# Substitutions in an antibody Fv against the DivIB POTRA domain

The target was the POTRA domain of cell division protein DivIB from Pediococcus pentosaceus.

Target sequence (residues cited without a prefix): SRVQKFSVSGNKRVSTAKILKNVSIKKNDVILTSIFKEGKFENNLLKKNTDIKDATVSISWSGKVKIKVKEN

Starting Fv (heavy chain H: and light chain L:, each numbered sequentially): VH: QVQLVQSGAEVKKPGASVKVSCKASGYTFTEYNINWMRQAPGQGLEWMGWIYPRNGETTYADKFQGRVTFTLDTSISTAYMELSRLRSDDTAVYYCARISDTNGAFAYWGQGTLVTVSS VL: DVVMTQSPLSLPVTLGQPASISCRSSQSLQDSYGYIFLHWYLQKPGQSPQLLIYLVSNRASGVPDRFSGSGSGTDFTLKISRVEAEDVGVYYCMQQDESRYTFGQGTKLEIK

Here is the predicted structure of the unmutated complex.
């Protein structure tokens, strides 16, 4: 299975485009290479975006990537 | 190198509590769950649950719900497992472990902590 | 809840002979995308468990090629082609169902 789509929520000031750029998961990535690395992707978002207080990255075997953020 | 180092052996009386530590090194502590397992003498491995150090989220196996608490001190990259109202059948070696991020299996284990509960 | 059942629970083997350990799950482990989260661990005497085989059939780093894993559905097998003295210990299968885990009871391999 491969990454098919992204869902980004919780952002008001930080753009969806900026979040997707910084998450380092790309459409068509093989799911197995990413699915056990959710914590790395979350930490990377927090490091790169000081306006984000909390981040959750959930990767589904179906290819759906959900990104939920909480802003400062 | 990923390393998990646990606290030393404990002897407790029934009704007491025990707190076992697991100090992580060689990776970013906040990026991976710490899983806890136990193994009674001559018995098999049992999964107890995990804690996610970035946000403190926990999951407990049903058998241990209400008696076990996982906590953290992220400043020293350390996870704790506290088991309360100890019984003699809680005598076991307790392990912490972390997954491999390439396959999800437990690739990294602590050395184990023997907890003996006796009157 | 998935129950993992191993057989045999005790496995005496002559050095240099093959060994086979069975692990059966109470329900199919194959998800709708074809992934099977079934792993094998070896716990040598006095040591922590160590990862041996992951995702049914893949050897962990440093594991000799005399170890192999196979299976699908509810039936999984670990094979050792030629048992060596260092293979003594207890073998566990483990399944992952989302973020929860279940071990088999263990198979104690001994040299007779």
């Amino acid at each position: 299975s491969r990454v098919q789509k992204f869902s980004v929520s919780g952002n008001k000031r930080v753009s969806t485009a900026k979040i997707l750029k910084n998450v380092s998961i790309k459409k068509n990535d093989v799911i197995l290479t990413s699915i056990f690395k959710e914590g790395k992707f979350e930490n990377n978002l927090l490091k790169k975006n000081t306006d984000i207080k909390d981040a959750t990255v959930s990767i589904s075997w179906s290819g759906k990537v959900k990104i939920k953020v909480k802003e400062n | 190198q990923v390393q998990l180092v646990q606290s030393g052996a404990e002897v407790k009386k029934p009704g007491a509590s025990v707190k076992v530590s697991c100090k992580a090194s060689g990776y970013t502590f906040t990026e991976y769950n710490i899983n806890w397992m136990r193994q009674a003498p001559g018995q098999g491995l049992e999964w107890m649950g995990w804690i996610y150090p970035r946000n403190g989220e926990t999951t407990y196996a049903d058998k241990f719900q209400g008696r076990v608490t996982f906590t953290l001190d992220t400043s020293i990259s350390t996870a704790y497992m506290e088991l309360s109202r100890l019984r003699s059948d809680d005598t076991a070696v307790y392990y912490c472990a972390r997954i491999s991020d390439t396959n999800g299996a437990f690739a990294y284990w602590g050395q184990g902590t023997l907890v003996t509960v006796s009157s | 809840d998935v129950v993992m059942t191993q057989s045999p629970l005790s496995l005496p083997v002559t050095l240099g002979q093959p060994a086979s350990i069975s692990c059966r799950s109470s329900q199919s482990l194959q998800d709708s995308y074809g992934y099977i989260f079934l792993h094998w661990y070896l716990q040598k005497p006095g040591q922590s468990p160590q990862l041996l085989i992951y995702l049914v059939s893949n050897r962990a780093s440093g594991v000799p090629d005399r170890f192999s894993g196979s299976g699908s559905g509810t039936d999984f097998t670990l094979k050792i082609s030629r048992v060596e003295a260092e293979d003594v210990g207890v073998y566990y299968c483990m399944q992952q169902d989302e973020s929860r885990y279940t071990f088999g009871q263990g198979t104690k391999l001994e040299i007779k």

All structures and binding outcomes described here were predicted by computation, and none came from an experiment.

## Step 1: H:I99->V and L:Y35->H

H:I99 rested against F36, and L:Y35 against W61. Changing them to valine and histidine was predicted to impair binding severely, and the variant could not be placed reliably on the target. Both substitutions probably reduced the nonpolar surface offered to these aromatic rings, but their effects could not be separated.

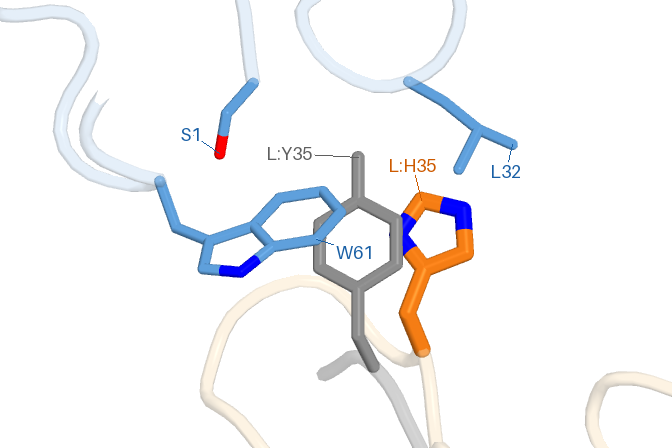
L:Y35->H is shown with S1, L32 and W61, with the old side chain gray, the new one orange and target residues blue. Dashes in these pictures mark polar contacts in a single prediction; only those that persist from model to model count as bonds in the text.

## Step 2: H:E31->D and L:Y33->F

H:E31 lay against G39, K40 and N43 and hydrogen-bonded to N43, while L:Y33 contacted W61 and S62. With aspartate and phenylalanine in their places, predicted binding was greatly reduced. No dependable binding geometry emerged. The shorter reach of the acid, the missing hydroxyl, or both may have been responsible.

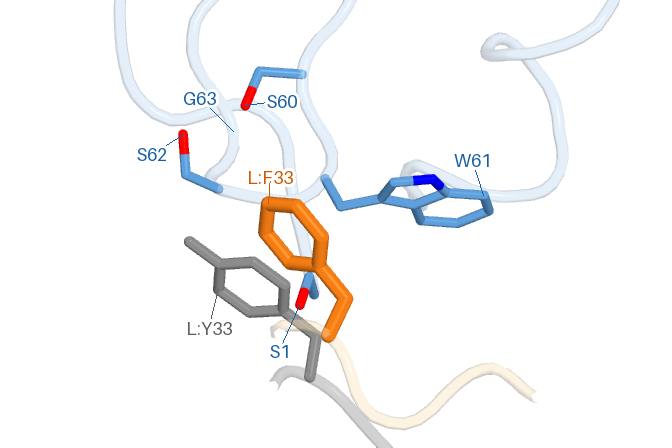
L:Y33->F is shown with target S1 and the segment from S60 to G63.

## Step 3: H:S100->N

Asparagine replaced H:S100, which only grazed F36. Predicted binding was essentially unchanged, and serine was retained. The asparagine made no persistent target contact, suggesting that this side chain contributed little to packing.

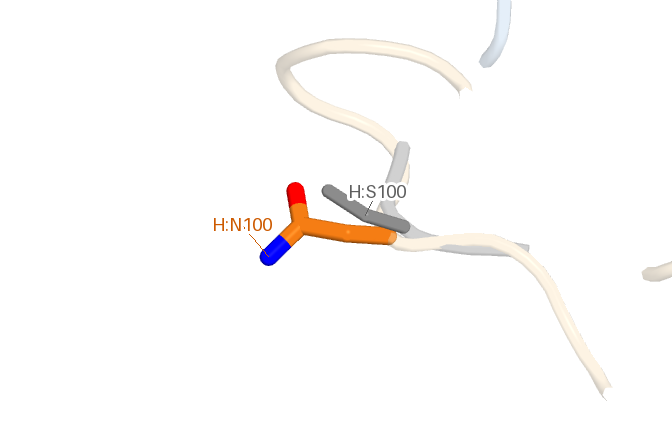
H:S100->N is shown, with no target residue near enough to draw.

## Step 4: H:G104->V

H:G104, in marginal contact with F36, became valine. This was predicted to destabilize the complex greatly, leaving its arrangement uncertain. A side chain here may have crowded F36 or disturbed a CDR-H3 backbone conformation that suited glycine.

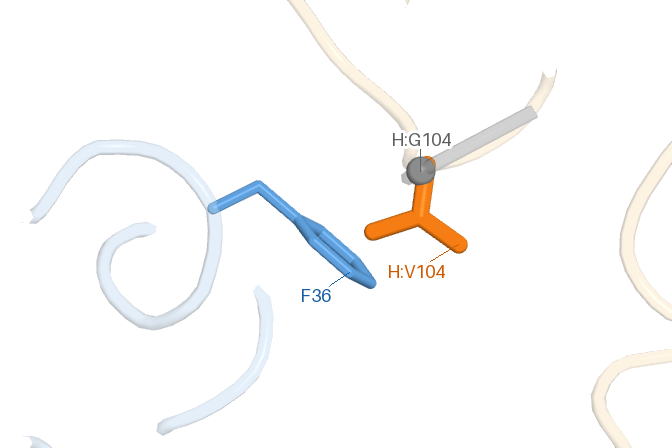
H:G104->V is shown beside target F36.

## Step 5: H:R54->L

H:R54 lay against E42, formed salt bridges with E42 and D54, and hydrogen-bonded to the A55 backbone. Leucine in its place was predicted to impair binding severely, and no clear docking mode remained. Lacking both charge and side-chain hydrogen-bond donors, it was probably a poor partner for this acidic patch.

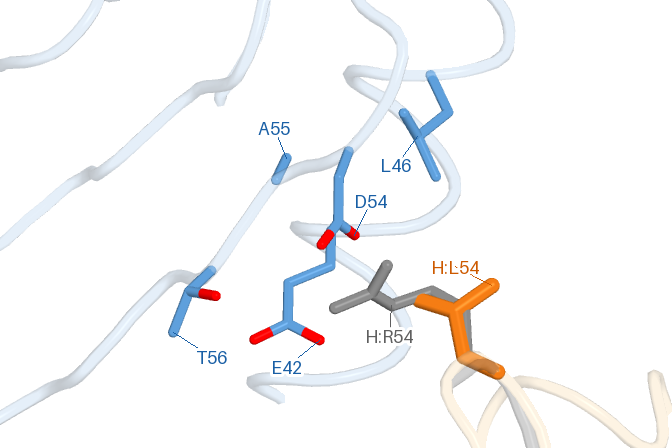
H:R54->L is shown with target E42, L46, D54, A55 and T56.

## Step 6: H:T30->S and L:D31->S

Serines replaced H:T30, which brushed N43, and L:D31, which brushed W61. Predicted binding was improved, and this variant succeeded the starting Fv as the best design so far. H:S30 still brushed N43, whereas L:S31 had no lasting contact. Removing a charge beside the tryptophan may have helped, although neither substitution was tested alone.

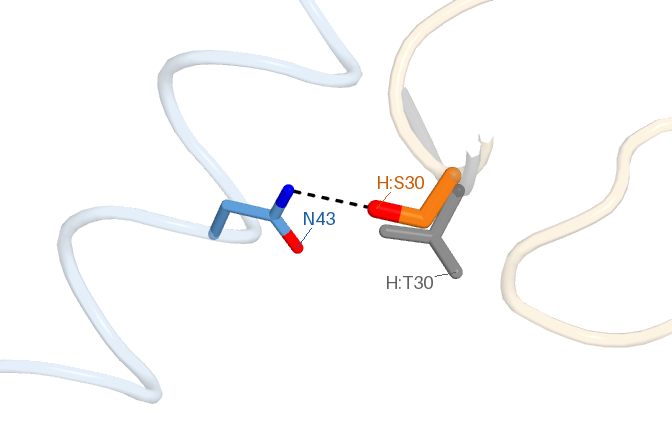
H:T30->S is shown beside target N43.

## Step 7: H:E31->K

Lysine reversed the charge of H:E31, which contacted G39 and K40 and hydrogen-bonded to N43. A large reduction in predicted binding followed, and the model gave no trustworthy complex. The likely causes were repulsion from K40 and the loss of a hydrogen-bond acceptor for N43.

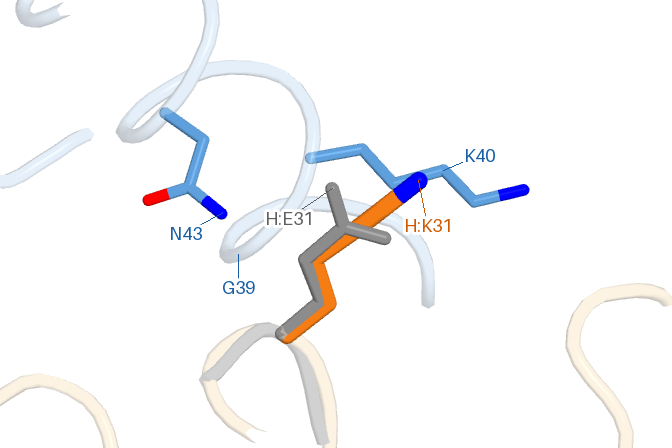
H:E31->K is shown with target G39, K40 and N43.

## Step 8: H:S30->G and H:N103->D

H:S30 and H:N103 made glancing contacts with N43 and F36, respectively. Substituting glycine and aspartate was predicted to destabilize the complex, so neither was kept. H:G30 had no regular contact, and H:D103 still skimmed F36. A looser loop or a charge beside the phenyl ring could each have carried a cost.

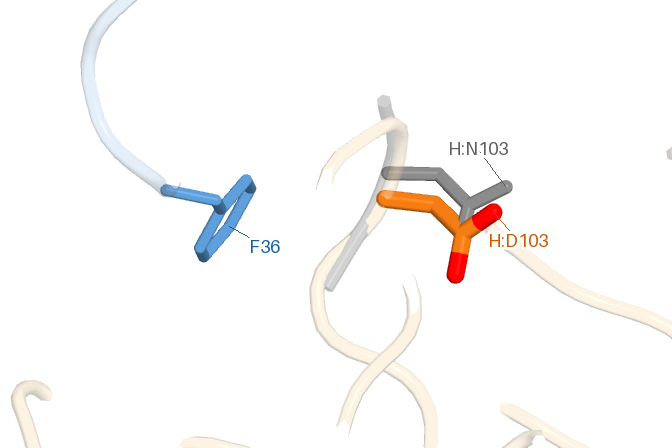
H:N103->D is shown beside target F36.

## Step 9: L:Y35->F

L:Y35, which sat against L32 and W61 in the best design so far, became phenylalanine. Predicted binding was reduced, and tyrosine stayed. The new ring met the same residues, so the hydroxyl appeared to matter for a reason the contacts did not reveal.

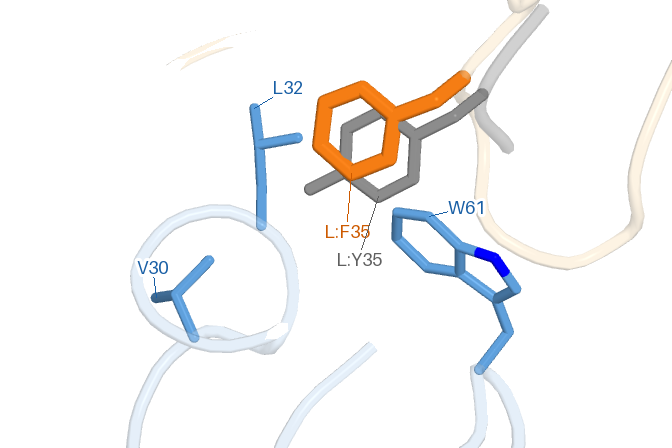
L:Y35->F is shown with target V30, L32 and W61.

## Step 10: H:D101->E

H:D101 contacted F36 and K37 and formed a salt bridge with K40. Lengthening it to glutamate left predicted binding about the same, and aspartate was retained. H:E101 kept the interactions with both lysines but lost F36, which suggested some latitude in side-chain shape here.

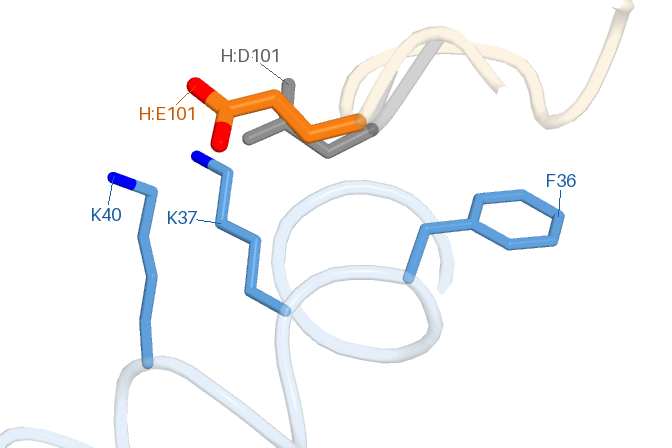
H:D101->E is shown with target F36, K37 and K40.

## Step 11: H:N55->R

Arginine replaced H:N55, which had no consistent target contact. The substitution was predicted to stabilize the complex and was carried forward.

H:R55 formed a salt bridge with E42, lay against T56, and hydrogen-bonded to T56 and the A55 backbone. Its neighbor H:R54 gave up target D54 and A55 and bonded to the G39 backbone, while H:D101 gained a backbone hydrogen bond to K37. A second long, cationic side chain probably let CDR-H2 engage more of the polar surface around E42.

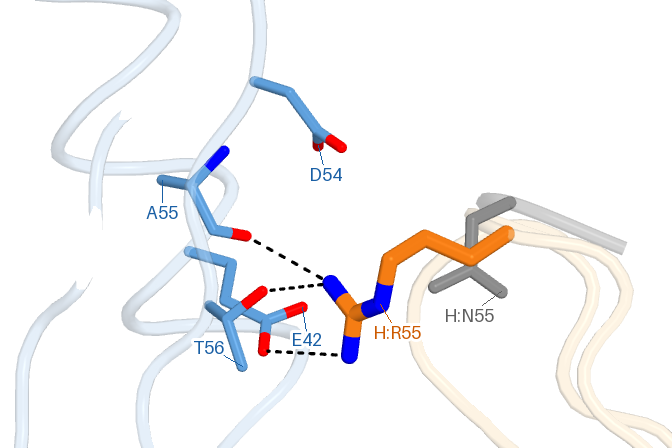
H:N55->R is shown with target E42, D54, A55 and T56.

## Step 12: H:N103->W

H:N103, at the fringe of F36, became tryptophan. This was predicted to impair binding severely, and no bound orientation could be assigned with confidence. Although aromatic rings often pair well, the indole was probably too bulky for this part of the loop.

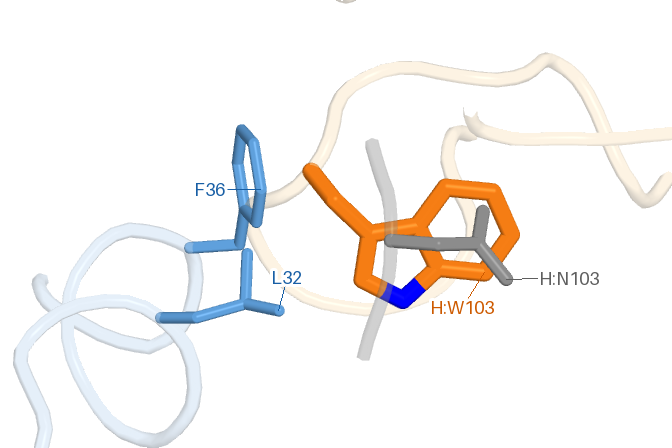
H:N103->W is shown with target L32 and F36.

## Step 13: L:D97->V

Valine replaced L:D97, a CDR-L3 residue without sustained target contact. Predicted binding was improved, making this the best design so far. Valine did not engage the target either, and the backbone hydrogen bond from H:D101 to K37 disappeared. The contacts did not explain the gain, which may have arisen within the Fv.

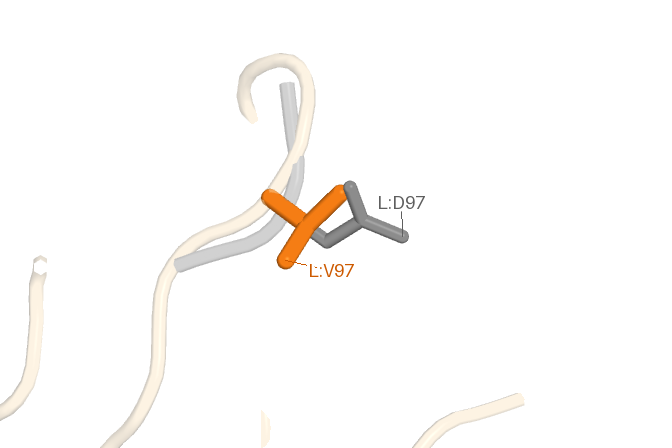
L:D97->V is shown, with no target residue in drawing range.

## Step 14: H:D101->N

Asparagine removed the charge of H:D101, which touched F36 and K37 and paired with K40. Predicted binding was effectively unchanged, so aspartate remained. H:N101 touched only K37, and H:Y32 also lost its packing against K40. The salt bridge to K40 therefore seemed dispensable in this background.

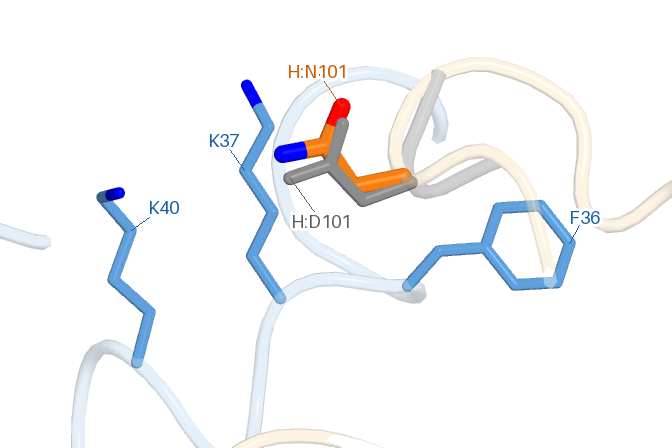
H:D101->N is shown with target F36, K37 and K40.

## Step 15: H:G104->L

Leucine was introduced at H:G104, still in faint contact with F36. The complex was predicted to be strongly destabilized and had no well-defined geometry. Together with the valine result, this suggested that the position needed the small size or backbone freedom of glycine.

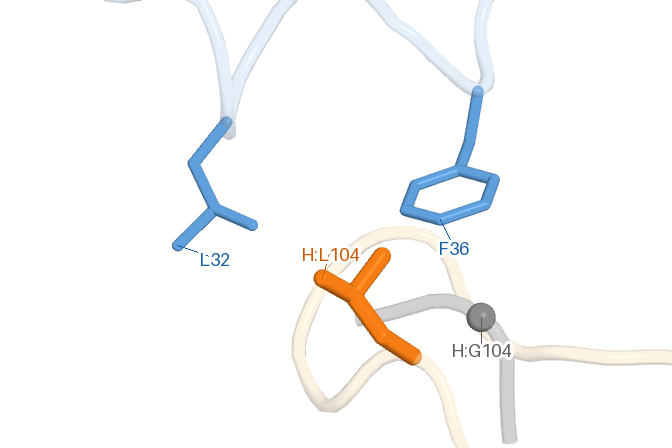
H:G104->L is shown with target L32 and F36.

## Step 16: H:S100->D

H:S100, lightly touching F36, became aspartate. The substitution was predicted to improve binding and was kept. H:D100 had no stable target contact itself, but H:D101 gained a salt bridge and a backbone hydrogen bond to K37, and L:Y33 gained a backbone hydrogen bond to S1. Since asparagine had made no difference in an earlier background, the charge may have acted indirectly, by adjusting the loop or attracting the target's lysines.

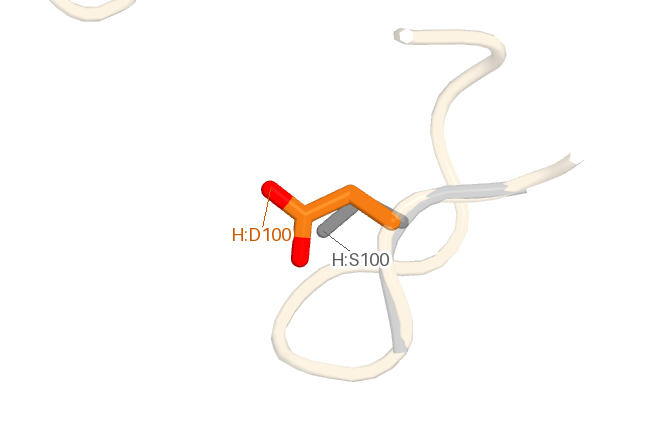
H:S100->D is shown, with no target residue close enough to include.

## The final design

The best design overall carried H:T30->S, H:N55->R, H:S100->D, L:D31->S and L:D97->V. Its predicted binding was greatly improved over the start, and its interface was modelled with confidence.

Final Fv: VH: QVQLVQSGAEVKKPGASVKVSCKASGYTFSEYNINWMRQAPGQGLEWMGWIYPRRGETTYADKFQGRVTFTLDTSISTAYMELSRLRSDDTAVYYCARIDDTNGAFAYWGQGTLVTVSS VL: DVVMTQSPLSLPVTLGQPASISCRSSQSLQSSYGYIFLHWYLQKPGQSPQLLIYLVSNRASGVPDRFSGSGSGTDFTLKISRVEAEDVGVYYCMQQVESRYTFGQGTKLEIK

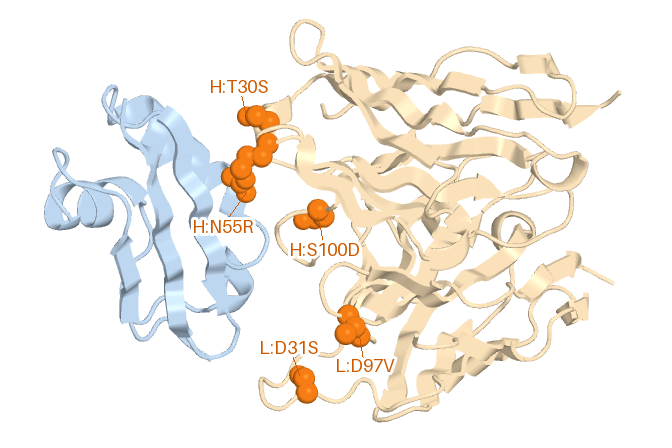
The whole final complex is shown with the target pale blue, the binder pale orange and side chains that differ from the start as orange spheres.

## What the target wanted from a binder

The predictions favored nonpolar and aromatic cover for L32, F36 and W61, supplied by H:I99, L:Y33, L:Y35 and L:F37, with tyrosine preferred to phenylalanine at L:35. They also favored complementary polar groups: arginines at H:54 and H:55 around E42, and H:E31 and H:Y32 at K40 and N43. H:D101 faced K37 and K40, but glutamate or asparagine served about equally well. Away from the main contacts, the preferences were aspartate at H:100, valine at L:97 and the serine pair at H:30 and L:31.

The changes to avoid, by these predictions, were bulk beside F36 at H:103 or H:104, a positive charge at H:31, and a nonpolar replacement for H:R54. Even conservative trimming of contact residues, tested in pairs at H:99 with L:35 and at H:31 with L:33, was predicted to impair binding severely.